Side-chain changes in a minibinder against an HRDC domain-containing protein

The starting design is a 70-residue, three-helix minibinder that rests its second and third helices, and the loop between them, against an HRDC domain-containing protein from the Chryseobacterium group.

Target, possibly one domain of the protein: MKVKVFQIRISEEFLTADQNAINDFLEENDVMNTNSKLIEDEMNYWSVLISYQEKKSKPVSSKAVPISEEELSEEEMIIYNKLKDWRSEKAKESQLPAYIIFHNAHLLSIAKQKPSNLEDLEQINGLGKSKTEKYGTEIIEVLENA

Starting binder: SAREFMRIFIDFLRRAQRIGLADPEFYRFLAEFFDELMEEGGIYTPESVREDAEDLVDFFLERERRRRRQ

Structure prediction before any mutation:
Amino acid sequence: MKVKVFQIRISEEFLTADQNAINDFLEENDVMNTNSKLIEDEMNYWSVLISYQEKKSKPVSSKAVPISEEELSEEEMIIYNKLKDWRSEKAKESQLPAYIIFHNAHLLSIAKQKPSNLEDLEQINGLGKSKTEKYGTEIIEVLENA
Amino acid sequence: SAREFMRIFIDFLRRAQRIGLADPEFYRFLAEFFDELMEEGGIYTPESVREDAEDLVDFFLERERRRRRQ
């Protein structure tokens, strides 16, 4: 595993060139992880740390499967929309962006899998223990009342 | 893929700059969102990621409007 640092300067003069450099790097390498931080200085820029390997043959894929809205049945779509309504209320109460509560991808997974208890909810990829503890009872109630 | 997510990230940076969204917390939330995508990868689609990012932009634009009305 190797690491490289890029700076993406936020200005009309430099932004395109800095973006092209990182895009070229991404095309030539298998990126494993990135970490970025906005640095406020005389010129604002993103400092981006990329963990990567040089390209090999076919990479090993993760088993987690993305779910799109088009894959939902009518029943699952109703559940998804109710979950989105619930999230909107939570976001307003907390004054936080909606995805901080749950990403759309999380809600899609919940609607598809319809967990019946907190343990099953926690096992959905990307949710984890913290969100399950904070919101899990309410999520199960939404699913039961759908 | 990581390449598609990086392109989405850059696209939203360009859009934020064009519309004059200067709140440093927007950029912090966007960077943290992208880091999360890179760590968890598997459940996200480009479409769901764009929707989340659009919601983030809308959140900060509404916050700016509320502050100006006060």

Binder residues F29, F33, L56 and F59 cover a largely hydrophobic target patch running from Q95 to H103. The binder's E36 and D52 hydrogen bond to target H103, with D52 also reaching N104, while its loop residues I43 and Y44 lie against target A105.

All structures and binding outcomes here are computed, and none has been tested at the bench. Each trial changes the binder that is best so far, which I call the template.

Trial 1 is S48K+E51L, and its predicted effect is to reduce binding relative to the template. Binder S48 only grazes target N104 and A105, and binder E51 sits near the like charge of target E69. Removing that repulsion sounds helpful, yet the variant cannot be placed reliably. Lysine may be too bulky here, but either change could be responsible.

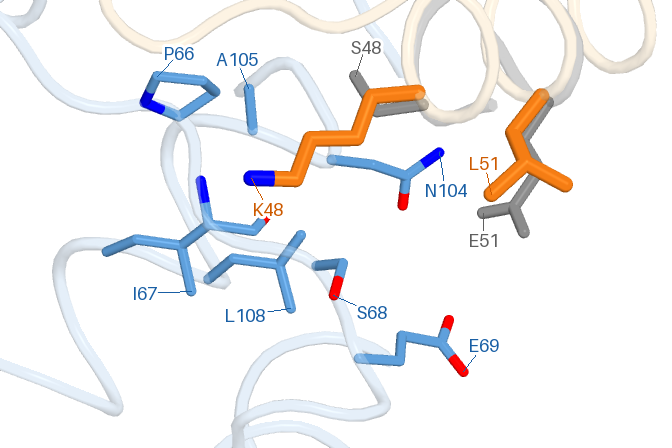
S48K+E51L laid onto the earlier pose near target E69, N104 and A105, with old side chains gray, new ones orange and target residues blue. Here and below, any dashes link polar atoms that lie close in one sampled model; the description keeps to bonds found in a majority of the models.

Trial 2 is D35L, and the computed call is that binding is sharply down. Binder D35, in helix 2, has no lasting target contact, so contacts do not explain why the variant lacks a dependable pose.

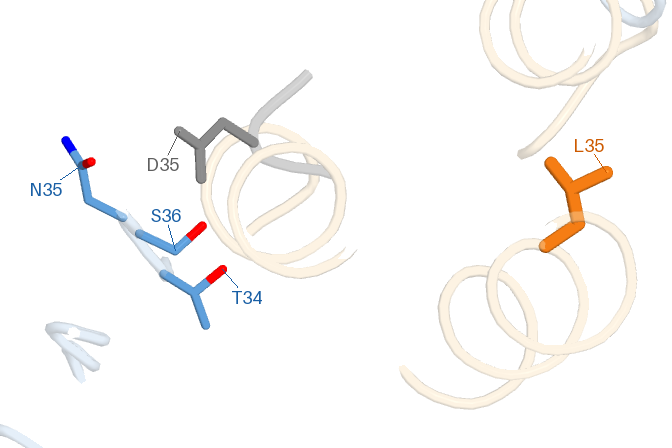
D35L laid onto the earlier pose beside target T34, N35 and S36.

In trial 3, R14I+S48E is predicted to perform worse than the template. Binder R14, in helix 1, makes no steady contact, while S48 lies at the edge of target N104 and A105. No clear binding arrangement emerges. A long, charged side chain may again fit poorly at 48, though R14I clouds that inference.

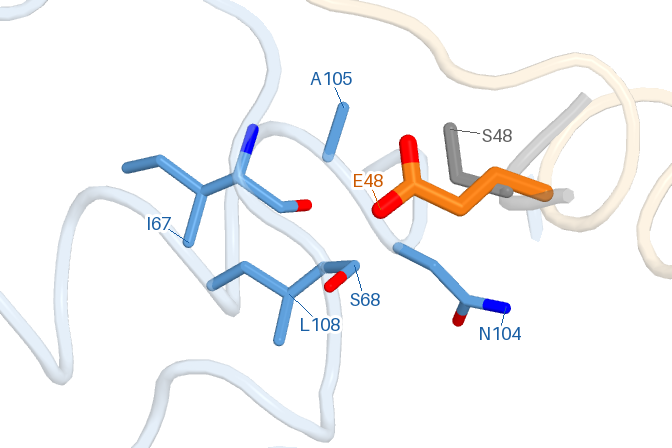
S48E with target I67, N104, A105 and L108.

Trial 4, I43L, brings no real gain or loss in predicted binding. In the binder's loop, isoleucine touches target A105, H106 and N125, whereas leucine keeps only A105. New contacts may compensate: binder T45 meets target S68, and binder E51 hydrogen bonds to target Y80. The change is not kept.

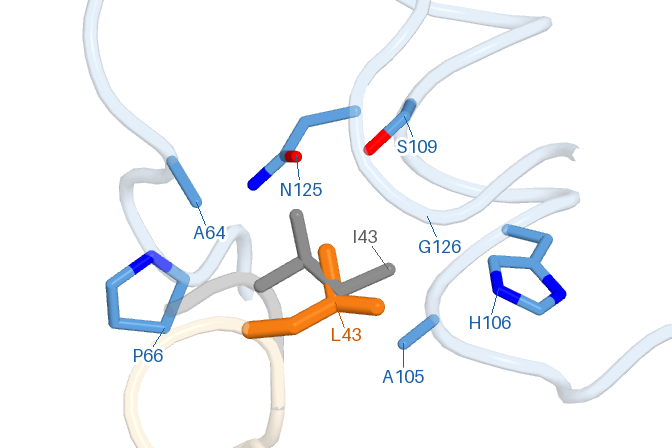
I43L with target A105, H106 and N125.

Trial 5 is E25L, and its predicted affinity is essentially unaltered. Neither glutamate nor leucine at this helix 2 position engages the target, so the starting design remains the template.

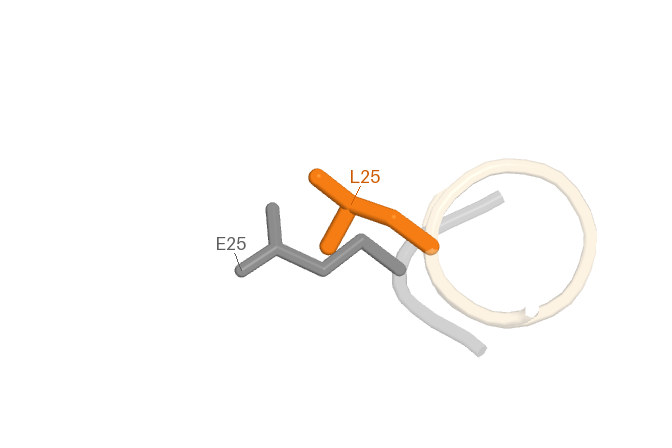
E25L, with no target residue near enough to draw.

Trial 6 is S48A+E64Q, and what it does to predicted binding is improve it greatly. Where serine only brushes the target, binder A48 makes a backbone hydrogen bond to target N104. Binder position 64, farther along helix 3, has no steady contact before or after.

The whole pose also shifts. Binder F5 now meets target A64, and binder M38 rests on target S62 and pairs backbones with K63. In exchange, binder E36 stops packing against target H103, and binder I43 leaves target A105 and H106. Small, helix-favoring alanine plausibly lets helix 3 settle differently, but neither change is tested alone. Both go into the new template.

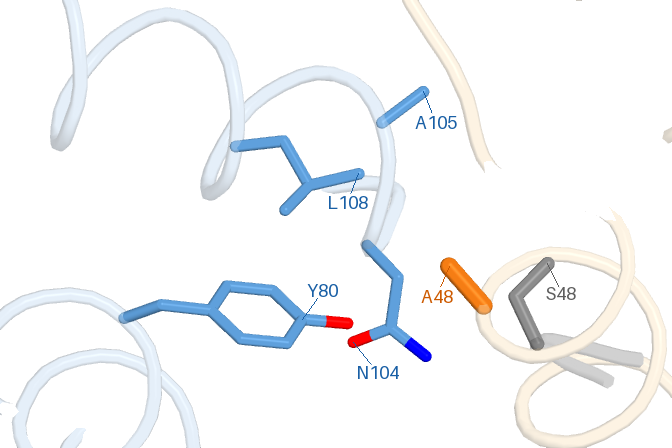
S48A with target Y80, N104, A105 and L108.

For trial 7, L13W, the call is a steep fall in modeled binding. Binder L13, in helix 1, has no stable target contact to lose, and the variant finds no convincing pose. The large indole ring might disturb packing among the binder's own helices, but that is a guess.

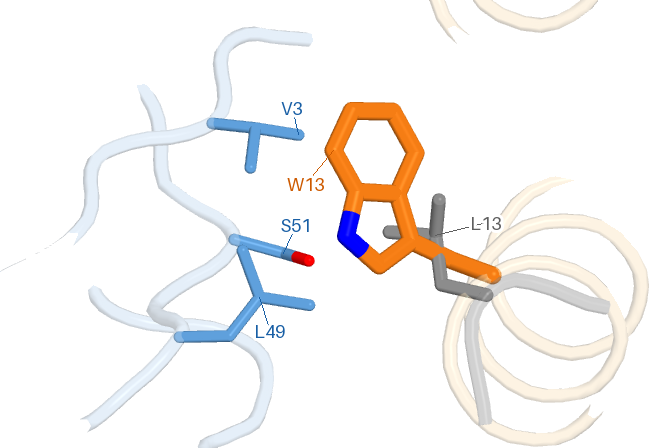
L13W laid onto the earlier pose near target V3, L49 and S51.

In trial 8, L37E+Y44M is expected to perform far worse than the template. Binder L37 lightly touches target A64, H103 and A105. Binder Y44 lies along target A64, V65 and P66, with backbone hydrogen bonds to V65 and I67. The variant has no reliable pose, perhaps because a charge is partly buried at 37, or because the loop needs its aromatic ring.

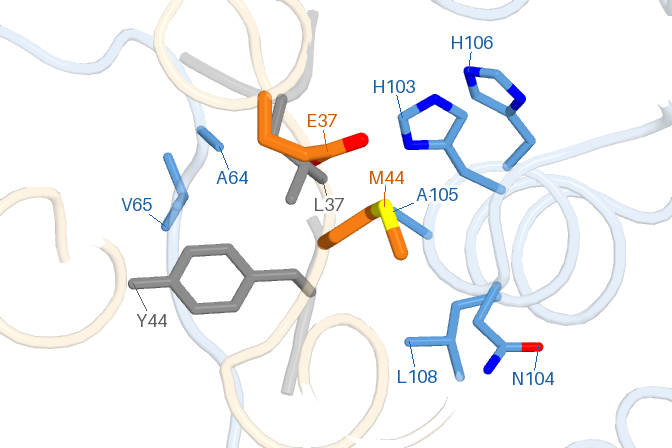
L37E+Y44M laid onto the earlier pose with target A64, V65, H103 and A105.

Trial 9, F33L, is one to drop, with far weaker predicted binding. The phenylalanine in binder helix 2 spans target Y99 and H103, while leucine reaches only Y99. The pose shifts, and binder F5 and M38 lose their hold on target S62 to A64. A flat ring seems to bridge the two target rings in a way leucine cannot.

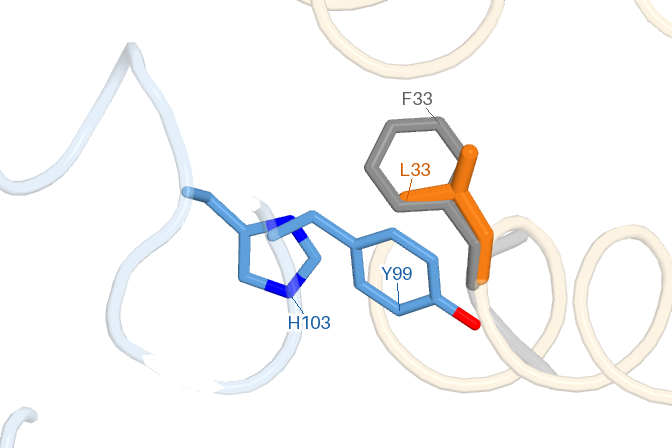
F33L with target Y99 and H103, the old binder laid onto the new pose.

Trial 10 is F5T, and predicted affinity is badly compromised. Binder F5 reaches from helix 1 to target A64, but the shorter threonine finds no partner. Binder M38 also loses target S62 and K63, suggesting that the ring helps hold this whole stretch of target loop.

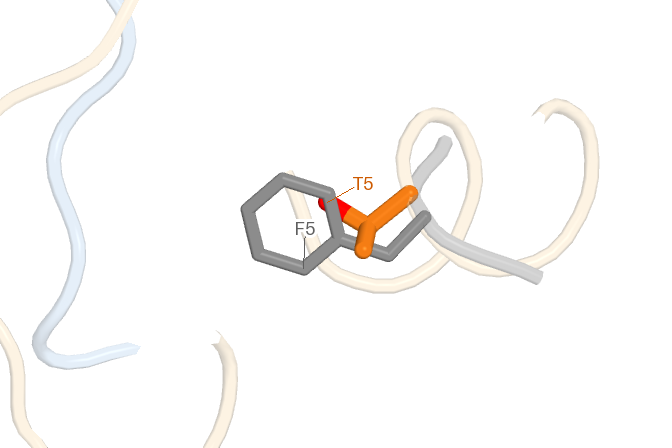
F5T, the old binder laid onto the new pose, with no target residue close enough to draw.

Trial 11 is G42H, which greatly reduces computed binding. Binder G42 pairs its backbone with target V65, whereas histidine hydrogen bonds to target N125. The pose moves, binder F5 and M38 let go of the target loop, and binder E51 ends up near target E69 again. Glycine probably permits a loop shape or close approach that histidine obstructs.

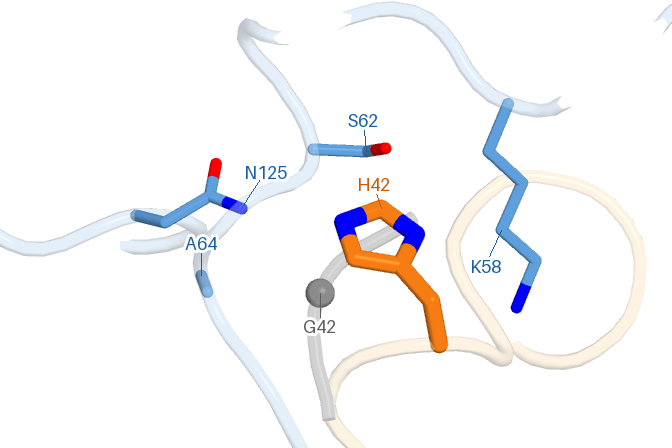
G42H with target S62, A64 and N125, the old binder laid onto the new pose.

For trial 12, E47R, the call is that predicted binding is up. Both side chains, early in binder helix 3, only skim target E69, but replacing a negative charge with a positive one near that glutamate should be favorable even without a salt bridge. Binder T45 also gains contact with target E69, and binder M6 with target V31. E47R joins the template.

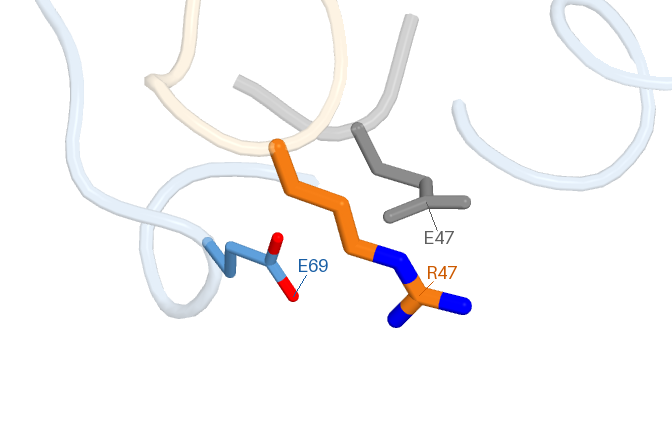
E47R beside target E69.

In trial 13, R3H+D55V performs far worse than the template in the prediction. Binder R3 sits near the like charge of target K55, and binder D55 hydrogen bonds to the backbone of target A98. The variant cannot be placed with confidence. Valine's side chain cannot make that bond, which may outweigh any relief of repulsion, but the two effects are not separated.

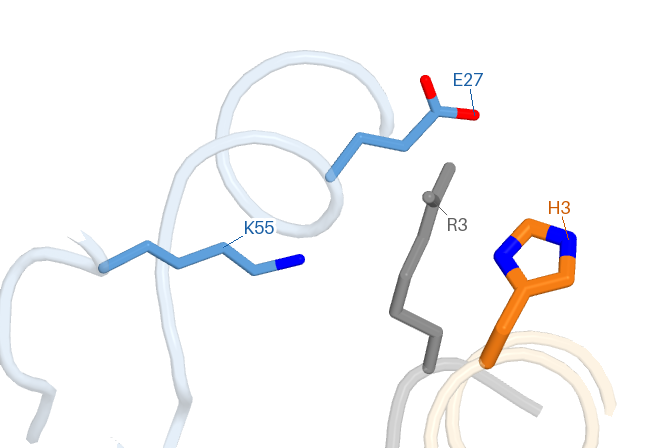
R3H laid onto the earlier pose near target E27 and K55.

Trial 14, F33V, is a discard, expected to bind much more weakly. With the binder's ring gone from target Y99 and H103, no trustworthy pose remains. Valine is shorter than leucine and less suited to a helix, which fits a need for aromatic reach here.

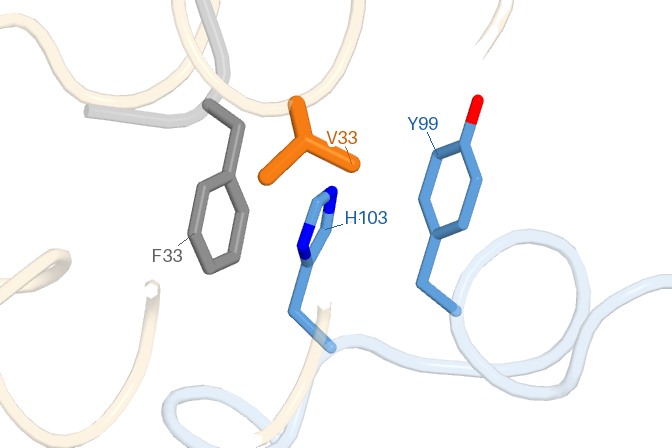
F33V with target Y99 and H103.

Trial 15 is D35K+I43V, and modeled affinity is about unchanged. Binder D35 now grazes target M32 and N33, while lysine makes no steady contact. At binder position 43, valine keeps the contact with target I67 and the backbone hydrogen bond to S109, trading K112 for L108. Binder M6 and E40 lose their packing against target V31 and G126, respectively. Valine appears to do most of isoleucine's job, but neither change is kept.

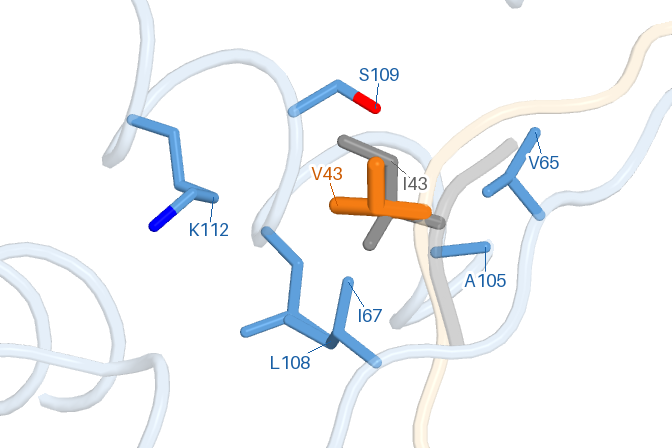
I43V with target I67, L108, S109 and K112.

Trial 16 is D52E, and its effect is a large reduction in predicted binding. Binder D52, in helix 3, forms a salt bridge with target R87 and hydrogen bonds to both the backbone and side chain of target N104. Glutamate keeps the charge but yields no dependable pose. One extra methylene probably pushes the carboxylate out of register with these partners.

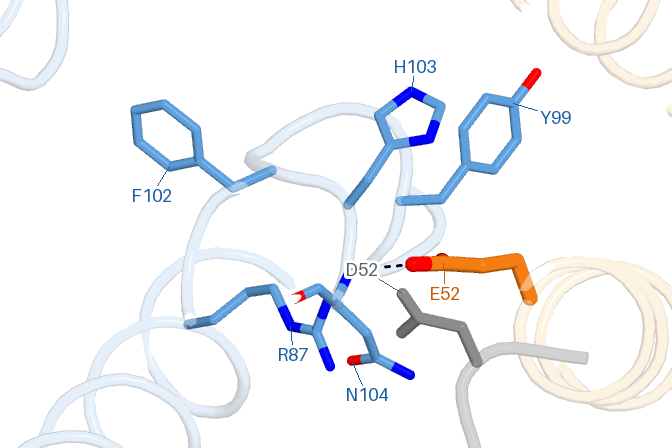
D52E with target R87, H103 and N104.

For trial 17, F33S+A48G, the computed call is that binding is far down. Serine removes the binder's ring from target Y99 and H103, and glycine may loosen the helix where binder A48 bonds to target N104. No clear pose results. The other changes at 33 suggest that losing the ring could suffice, so glycine's share is unknown.

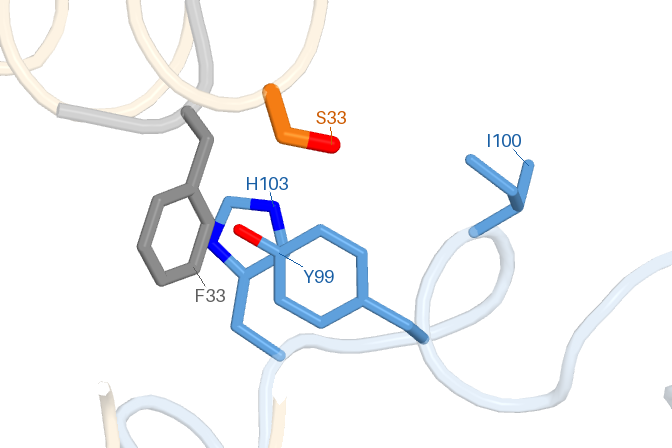
F33S with target Y99, I100 and H103.

In trial 18, E40R+D55E is predicted to do worse than the template. Binder E40 hydrogen bonds to target H106 and, through its backbone, to N125. Arginine loses both, though it stays against target G126 and pairs backbones with it. Binder E55 keeps the bond to target A98 and adds packing there. Binder G41 and T45 gain hydrogen bonds to target H106 and E69, respectively, while binder M6 loses target V31. Losing the acid at 40 is a plausible cause, though unproven.

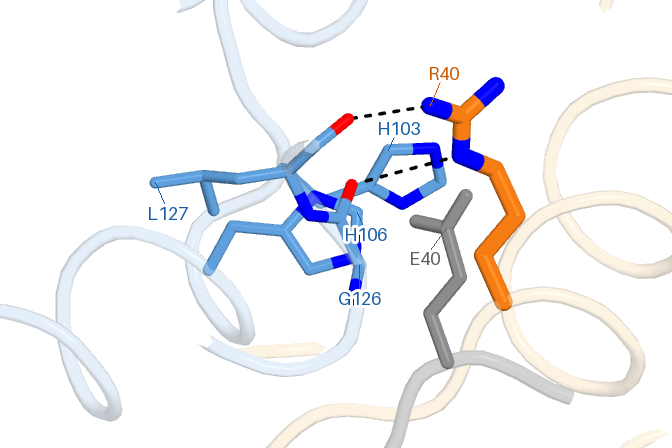
E40R with target H103, H106 and G126.

The best design overall is the trial 12 template, E47R+S48A+E64Q, which has a confidently modeled interface and is predicted to bind far better than the start.

Final binder: SAREFMRIFIDFLRRAQRIGLADPEFYRFLAEFFDELMEEGGIYTPRAVREDAEDLVDFFLERQRRRRRQ

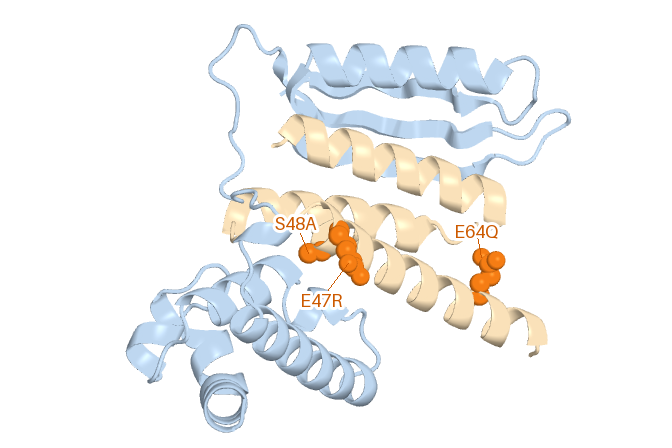
The final complex, with the target pale blue, the binder pale orange and side chains that differ from the start as orange spheres.

The predictions favor a binder that covers the target's patch around P97 and Y99 with large hydrophobic side chains, here F29, F33, L56 and F59. Of these, only F33 is tested, and smaller replacements fare badly. They also favor gripping the target's S62 to I67 loop, with a bulky residue at binder position 5, glycine at 42, and backbone pairing from M38 and Y44. Binder position 43 appears to accept other branched aliphatic residues.

Among polar contacts, the models favor aspartate specifically at binder position 52, facing target R87 and N104, and arginine over glutamate at 47, near target E69. Evidence from paired changes is weaker, but points to alanine at binder position 48 and acids at 40 and 55, while binder E51 forms a salt bridge with target K84.

The predictions argue against shrinking the binder's rings at 5 and 33, lengthening D52 or crowding G42, and more tentatively against charges at 37 and 48. They also disfavor tryptophan at 13 and leucine at 35, so a binder position without steady target contacts is not automatically free to change.